# Mutating a nanobody against ATP synthase subunit delta

The target was ATP synthase subunit delta from Bacteroidota, possibly a single domain of it.

Target sequence: MKNLRVANRYAKALLGLAQEDNFQQKAFEDMKLIYQAFNESKELKTVLKSPIVRVSKKLNIINTIFEDKIHPVTLHYLNIITRKKRAALIEGIAWEYQKIHRANLDIESVTLITTGEVDEKLNKRAMQIAKKLTKKSKIEFTHMVNPNLIGGFVLRVGDVQYDASLKRKLARMKKHLLDS

Starting nanobody binder, numbered sequentially: QVQLVESGGGSVQAGGSLRLSCAASGYTYEDVLLGWFRQAPGKEREGVAALDVKSGGTYYADSVKGRFTVSLDNAKNTVYLQMNSLKPEDTALYYCAAYEFDLSNDRNPKMYGYWGQGTQVTVSA

Predicted complex (target, then binder):
Amino acid sequence: MKNLRVANRYAKALLGLAQEDNFQQKAFEDMKLIYQAFNESKELKTVLKSPIVRVSKKLNIINTIFEDKIHPVTLHYLNIITRKKRAALIEGIAWEYQKIHRANLDIESVTLITTGEVDEKLNKRAMQIAKKLTKKSKIEFTHMVNPNLIGGFVLRVGDVQYDASLKRKLARMKKHLLDS
Amino acid sequence: QVQLVESGGGSVQAGGSLRLSCAASGYTYEDVLLGWFRQAPGKEREGVAALDVKSGGTYYADSVKGRFTVSLDNAKNTVYLQMNSLKPEDTALYYCAAYEFDLSNDRNPKMYGYWGQGTQVTVSA
């Protein structure tokens, strides 16, 4: 299972497609089921990783186990990987997909810095911008007051800052904040 | 560029049959999954049936097994969904979808999804 770089790229490719077509959660459940099957059967691991076992036999095993249990796109993906003689990657792909998907669901902690109280309109705008910046559906604000801030607000996401006051100064020359 | 054109939707009474067609063209890659999805009012889009173009393998949602059949006419580049014993809960907008997979390069695996405009199926009680 230790070629995680390749497995990661395969998992990212599937997640990208799944997100575009809104089945990322179903694919996550599929990958959990696939990974669990590997954990429960050392024989499955051995067969799929074997360079000696014929591709046709690996395909038969995969379809017999998963055909009625996972999404057709997920199953088709496993079949293609196996036809390309890369069935050894399947366990790693299942692990990497779950890891990436769980990270995407984490609540992102965002610091909201203002000059005073946060009214409903400011909170709504800050929430919209934070969701766009982090690409997360769940945002938790930690509110800080900086009396020296010259109006507006600042969002801090990890080491990255979005400065709405600075953006207001620059907005006279460039309008990129409203394309969301 | 993959293009998908659905036809065959309409209204039918419960117990009736319809056949949907999807003319599919423009594949770049040989690893293609063709399928049908549906979306009923107020519900999420769900997979109905799919066909692996290369192997001929078929997949069905549990709710349609035994009633619906997906098939491919290679000469016409057309995938069909035969819908028998239709129920009011089958009422939905039905979409043809295609997924292309380019896994030739481990450093850059690629996948693409394509969708038709949808065709309405209405099943009255």

All structures and binding outcomes below were predicted by computation, not measured.

## Round 1: F101S + L103I

In the binder's CDR3 loop, Phe101 lay against target Val73, His76, Tyr77 and Ile80, while Leu103 touched target Tyr10, Tyr77 and Ile80. With F101S + L103I included, the binder was predicted to fall far behind the starting baseline. No reliable pose emerged. Losing a ring from this hydrophobic surface probably hurt, although neither mutation was tested alone.

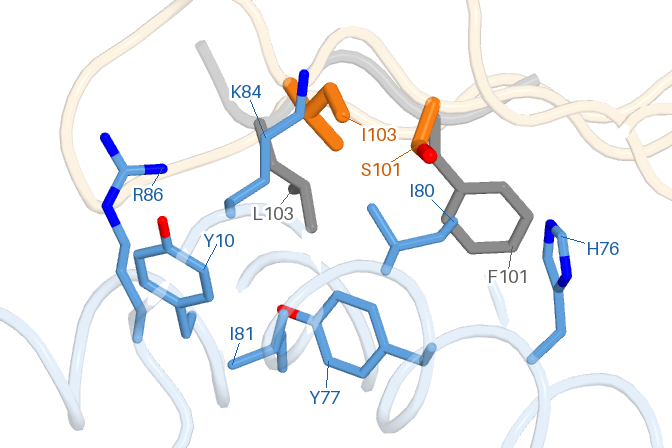
F101S + L103I overlaid on the earlier pose near target Tyr77 and Ile80, with old side chains gray, new ones orange and target residues blue. Only one of the repeated predictions is pictured each time, with dashes for its possible hydrogen bonds; some don't hold up in repeat predictions, and the text doesn't count them.

## Round 2: V32F

Binder Val32, in CDR1, only grazed target His76. Judged against the baseline, the V32F variant's predicted hold was looser. The ring gained no real contact, and binder Asp52 and Tyr59 lost some packing, suggesting that the bulk disturbed its neighbors.

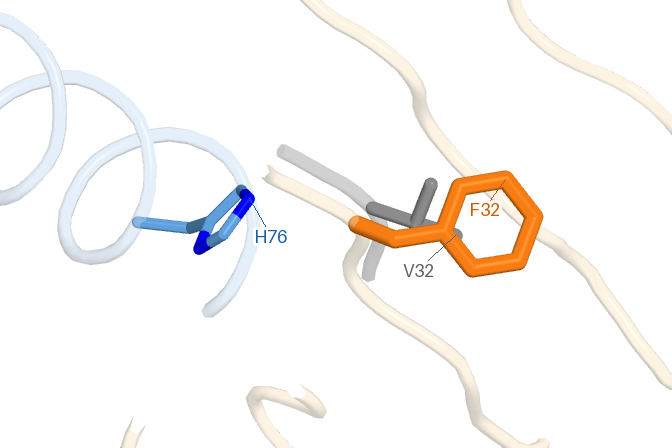
V32F beside target His76.

## Round 3: L103F

Besides its hydrophobic contacts, binder Leu103 made a backbone hydrogen bond to target Arg86. Our calculations indicated that L103F favored complex formation, and it became the baseline. Phenylalanine kept those contacts and also reached target Ile81, probably filling the patch more completely.

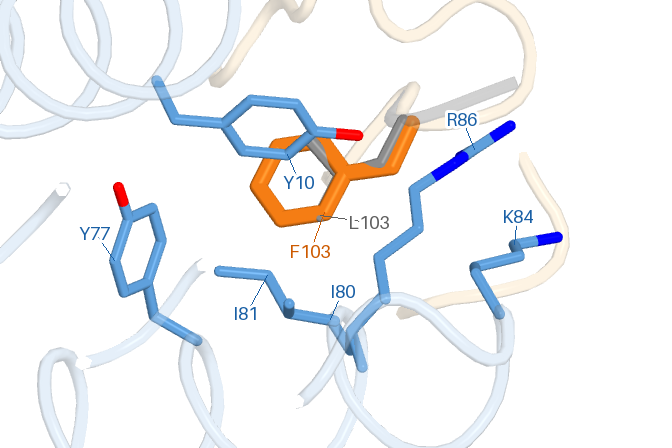
L103F among target Tyr10, Tyr77, Ile80 and Ile81.

## Round 4: V32N + D52H + Y59M + S104L

In CDR2, binder Asp52 hydrogen-bonded to target His76 and formed a salt bridge with target Arg83, while Tyr59 touched target Pro72. Binder Val32 and Ser104 were peripheral. Together, the mutations pushed predicted binding sharply downward. His52 retained the hydrogen bond but not the salt bridge, and binder Asp31 lost its bridge to target Lys84. These losses may have outweighed Met59's added contact with target Leu75.

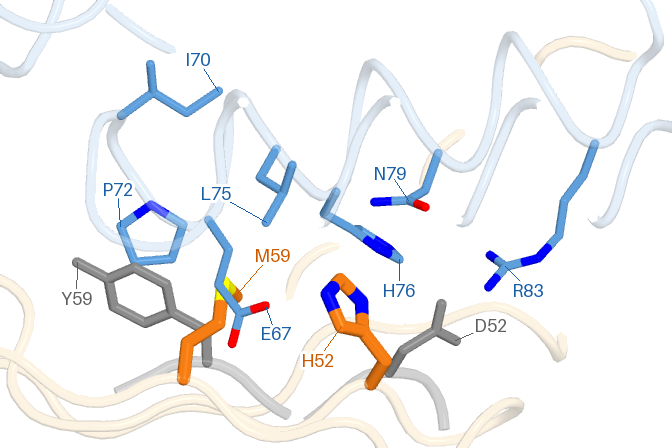
D52H and Y59M near target Pro72, Leu75, His76 and Arg83.

## Round 5: E30N

Binder Glu30, in CDR1, formed a salt bridge with target Lys84. In the model, E30N appeared to compromise binding. Neutral asparagine found no lasting partner, suggesting that negative charge was useful near this lysine.

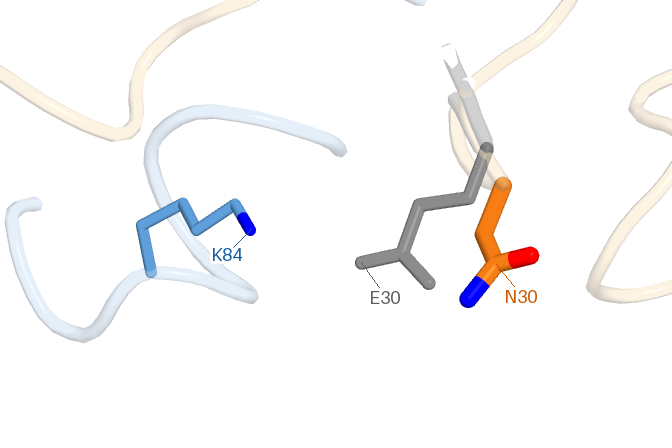
E30N near target Lys84.

## Round 6: F101Y

Binder Phe101 rested on target His76, Tyr77 and Ile80. With F101Y, the binder was expected to underperform the baseline by a wide margin. Tyrosine touched the same residues, but contacts elsewhere disappeared, including binder Asp31's salt bridge. The hydroxyl may have been hard to accommodate on this largely nonpolar surface.

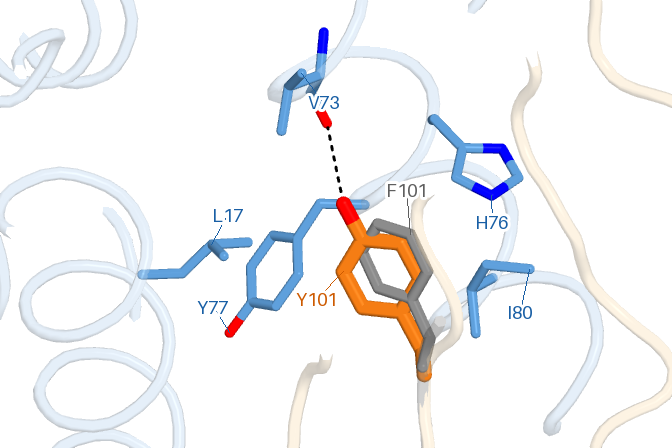
F101Y against target His76, Tyr77 and Ile80.

## Round 7: D106S

Binder Asp106, in CDR3, touched target Val6 and Tyr10 and formed a salt bridge with target Arg86. Relative to the baseline, the D106S variant's modelled grip was weaker. Serine merely touched the arginine, so lost charge and packing were the likely causes.

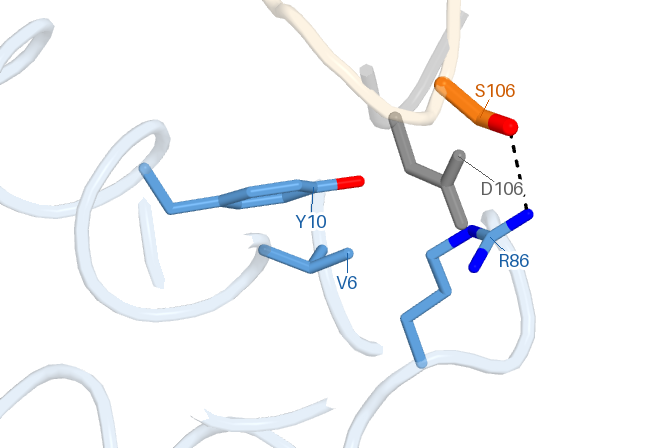
D106S near target Val6, Tyr10 and Arg86.

## Round 8: G113S

Binder Gly113, late in CDR3, brushed target Leu17 and Asp21. Calculations indicated that G113S was roughly neutral toward complex formation, and it was not kept. Serine hydrogen-bonded to target Asp21, but losses elsewhere may have offset the gain.

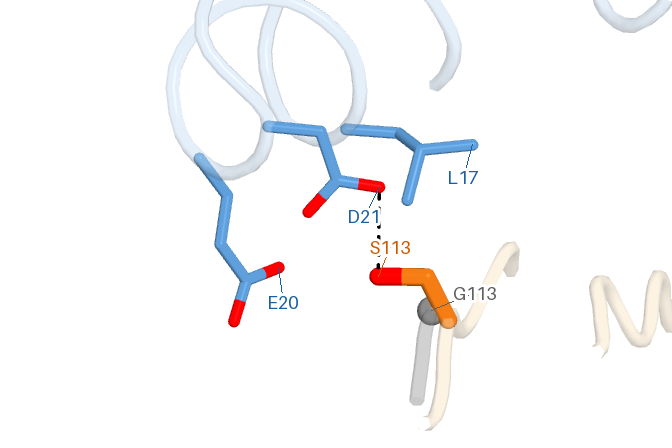
G113S near target Leu17 and Asp21.

## Round 9: G57R + G113S

Binder Gly57, in CDR2, had no stable target contact, and Gly113 had only glancing ones. G57R + G113S moved predicted binding upward, and both entered the baseline. Arg57 reached target Asn63 and formed a salt bridge with target Glu67, while Ser113 again bonded to target Asp21. Since G113S alone had been neutral, the arginine probably supplied the gain.

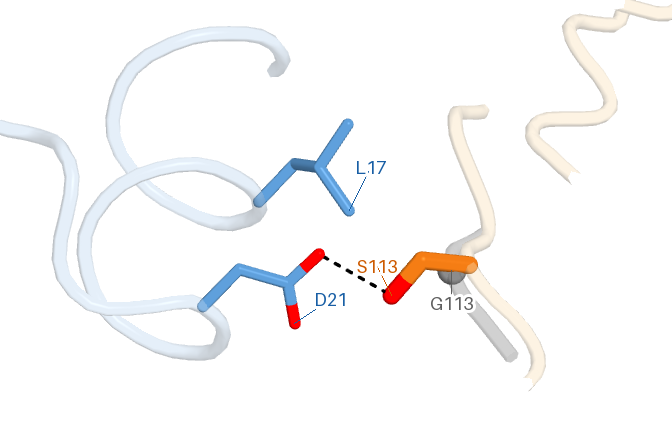
G113S, one of the two mutations, beside target Leu17 and Asp21.

## Round 10: R57S + Y59N + Y99G + D106Q

Binder Arg57 and Asp106 held their salt bridges, and Tyr59 touched target Glu67, Pro72 and Leu75. Binder Tyr99, in CDR3, contacted target Leu17 and Val73 and hydrogen-bonded to target Asp21. The combination appeared to compromise predicted binding severely. The model found no convincing pose, plausibly because two charges and two rings vanished at once.

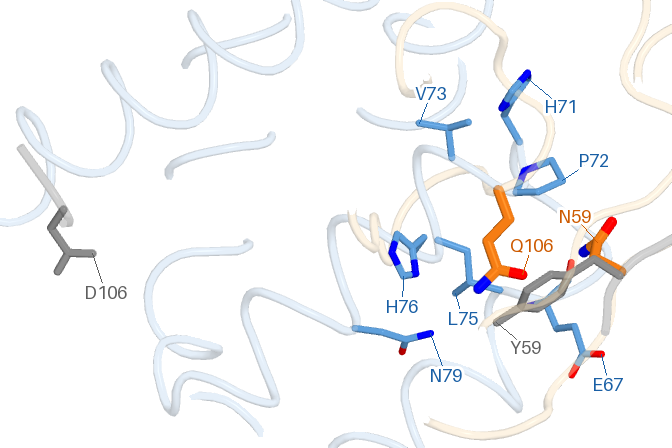
Y59N and D106Q overlaid on the earlier pose, with target Glu67, Pro72 and Leu75.

## Round 11: D106E + R107E

Binder Asp106 paired with target Arg86, whereas binder Arg107 sat near the like-charged target Arg9. With D106E + R107E, the binder was predicted to track the baseline closely, and the pair was not kept. Glu107 formed a salt bridge with target Lys2, but Glu106 lost the bridge to target Arg86. The effects may have cancelled.

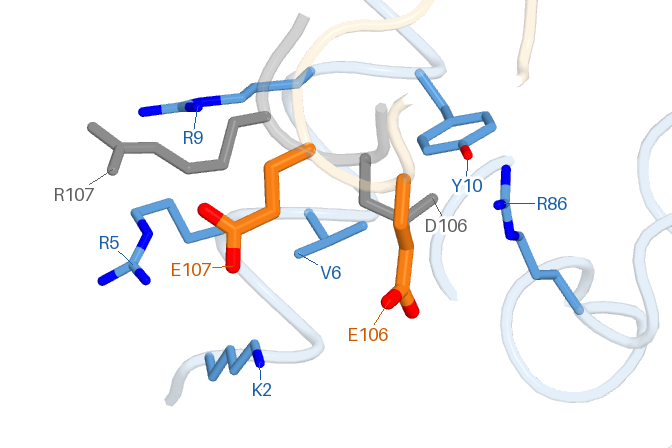
D106E + R107E near target Lys2, Arg9 and Arg86.

## Round 12: Y59F + Y99G + F101L + M111L

Binder Tyr59, Tyr99 and Phe101 all lay against the target, and Met111, in CDR3, touched target Ala13, Leu14, Leu17 and Tyr77. Against the baseline, this variant's computed hold was far looser. No dependable pose remained. Removing the rings at 99 and 101 probably eroded the hydrophobic center, but individual effects could not be separated.

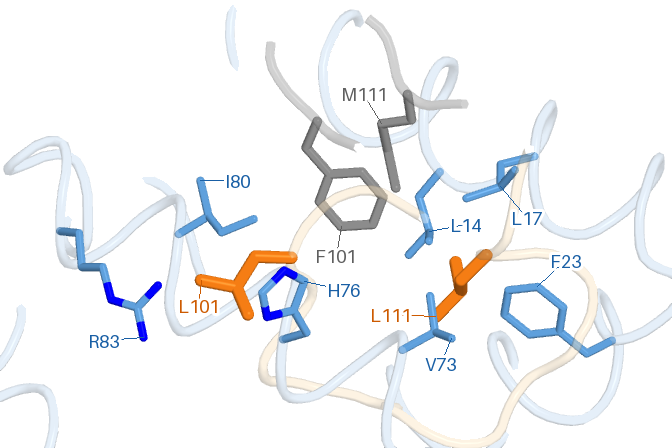
F101L and M111L overlaid on the earlier pose near target Leu14, Leu17, His76 and Ile80.

## Round 13: F103L + S104D + P109L + Y112G

Binder Phe103 occupied its hydrophobic patch, and Pro109 touched target Arg9, Tyr10 and Ala13. Binder Ser104 and Tyr112 skimmed target Arg86 and Leu17, respectively. Calculations indicated little net effect on complex formation, so the baseline stood. Leu109 preserved proline's contacts, while Leu103 lost target Tyr10 and Ile81. A new salt bridge from Asp104 to target Lys84 may have compensated.

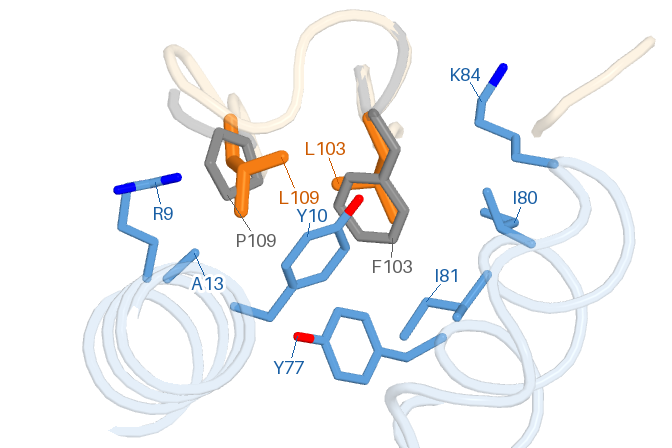
F103L and P109L near target Arg9, Tyr10, Ala13 and Ile81.

## Round 14: D52G

Binder Asp52 formed a salt bridge with target Arg83. D52G drove predicted binding steeply downward. With no trustworthy pose, the cause was uncertain, but glycine both removed the contacting side chain and could have made CDR2 more flexible.

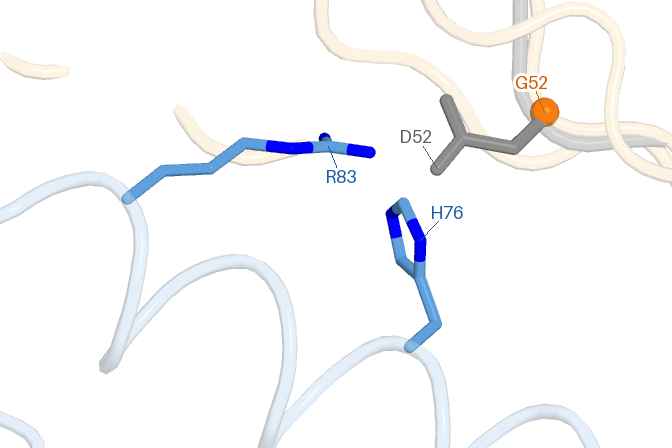
D52G overlaid on the earlier pose near target His76 and Arg83.

## Round 15: L33D + R57K + F103I + R107K

Binder Leu33, in CDR1, touched target Pro72, Val73 and His76. Binder Arg57, Phe103 and Arg107 faced target Glu67, the hydrophobic patch and Arg9, respectively. In the model, these mutations appeared to impair binding greatly. Lys57 kept the salt bridge and Lys107 barely reached the target. Asp33 lost target Pro72 and Val73, and Ile103 lost target Tyr77 and Ile81, so poorer hydrophobic packing was a likely contributor.

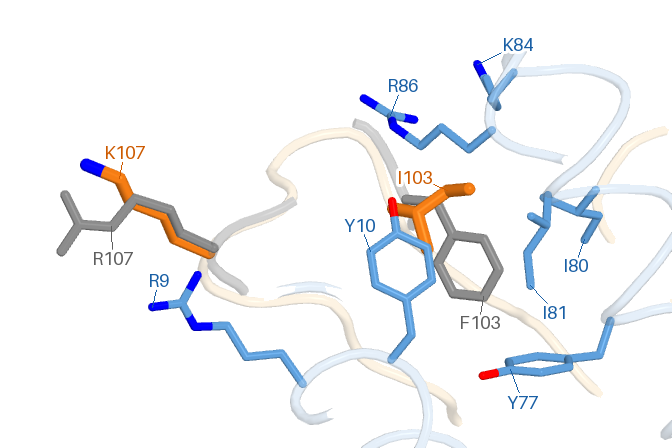
F103I and R107K near target Arg9, Tyr10, Tyr77 and Ile81.

## Round 16: V32Y + D52N + F103W + Y112L

Binder Asp52 paired with target Arg83, Phe103 filled its patch, and Val32 and Tyr112 were marginal. Carrying these mutations, the binder was expected to trail the baseline badly. Asn52 traded the salt bridge for a hydrogen bond to target His76. Trp103 lost target Tyr77 and the backbone bond to target Arg86. Tryptophan may have been too large, though it was never tested alone.

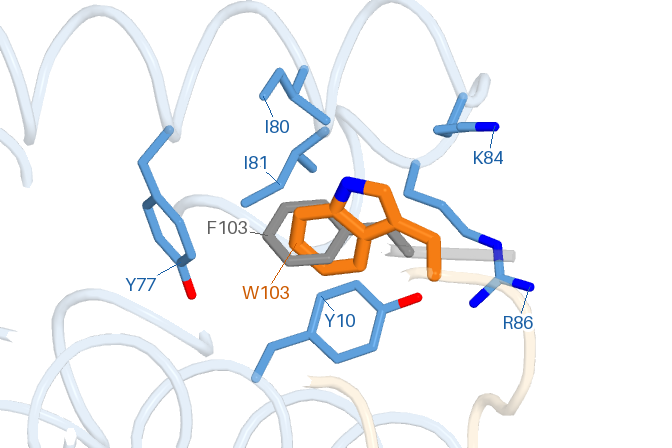
F103W among target Tyr10, Tyr77, Ile81 and Arg86.

## Round 17: D52Y + S104D + R107E + Y112K

Binder Asp52 still paired with target Arg83, and Arg107 remained near target Arg9. Binder Ser104 and Tyr112 hardly engaged the target. Compared with the baseline, this variant's predicted hold was firmer, and all four mutations were adopted.

Tyr52 lay against target Pro72, Leu75 and His76 and hydrogen-bonded to the proline's backbone, so an acid at 52 was evidently replaceable. Asp104 and Glu107 formed salt bridges with target Lys84 and Arg9, while Lys112 stayed peripheral. Better packing and charge matching probably helped, but no single mutation could be credited.

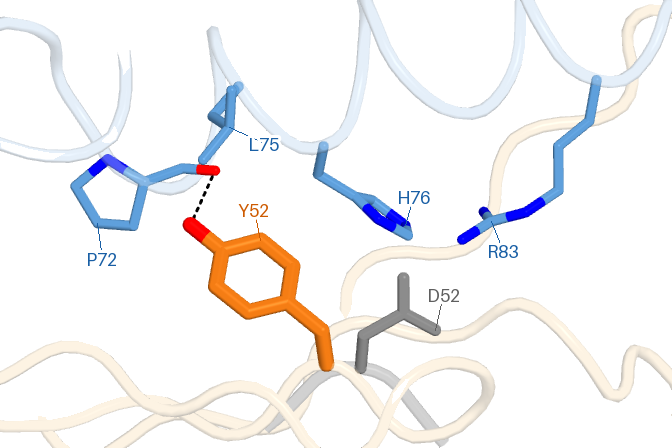
D52Y near target Pro72, Leu75, His76 and Arg83.

## Round 18: F103D + E107D

Binder Phe103 touched target Tyr10, Tyr77, Ile80 and Ile81, and Glu107 paired with target Arg9. Our calculations indicated that F103D + E107D disfavored complex formation, and the baseline was retained. Asp103 hydrogen-bonded to target Tyr10 but gave up the hydrophobic packing. Asp107, perhaps too short, lost the salt bridge. Either loss could have contributed.

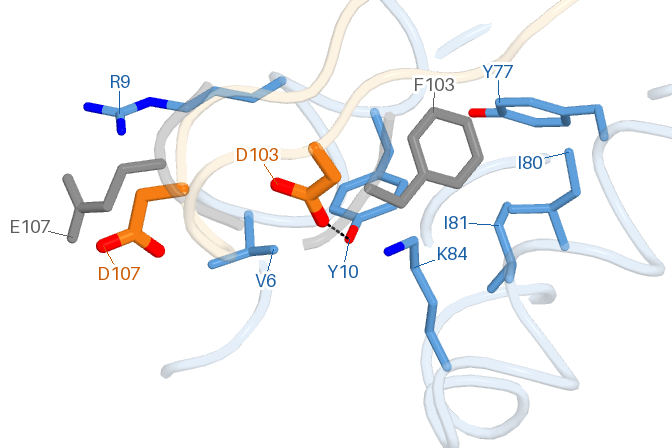
F103D + E107D near target Arg9, Tyr10, Tyr77 and Ile80.

## What the predictions favor

The best design came from round 17 and carried D52Y + G57R + L103F + S104D + R107E + Y112K + G113S. It had a confidently modelled interface and was predicted to bind far better than the start.

Final sequence: QVQLVESGGGSVQAGGSLRLSCAASGYTYEDVLLGWFRQAPGKEREGVAALYVKSGRTYYADSVKGRFTVSLDNAKNTVYLQMNSLKPEDTALYYCAAYEFDFDNDENPKMKSYWGQGTQVTVSA

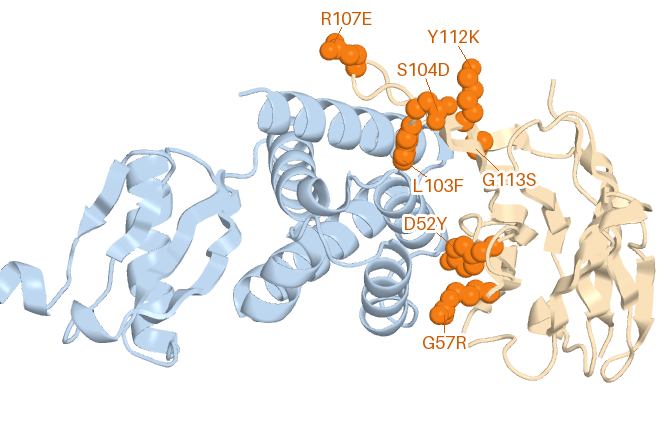
The final complex, with the target pale blue, the binder pale orange and mutated side chains as orange spheres.

The predictions favored hydrophobic coverage of the target's helices. Binder Phe101 and Phe103 covered the surface around target Tyr10, Tyr77, Ile80 and Ile81, with Tyr99 and Met111 extending toward target Leu17. Binder Leu33 and Tyr52 covered target Pro72 and His76.

Around that center, they favored complementary charge: acids at binder 30, 31, 104, 106 and 107 near the target's basic residues Arg9, Arg83, Lys84 and Arg86, and arginine at binder 57 facing target Glu67. Binder Tyr99 and Ser113 supplied hydrogen bonds to target Asp21.

Single mutations argued against tyrosine at binder 101, phenylalanine at 32, glycine at 52, and neutralizing the acids at 30 or 106. Less certain evidence from combinations argued against removing the rings at 99 and 101 or placing acids at the hydrophobic positions 33 and 103.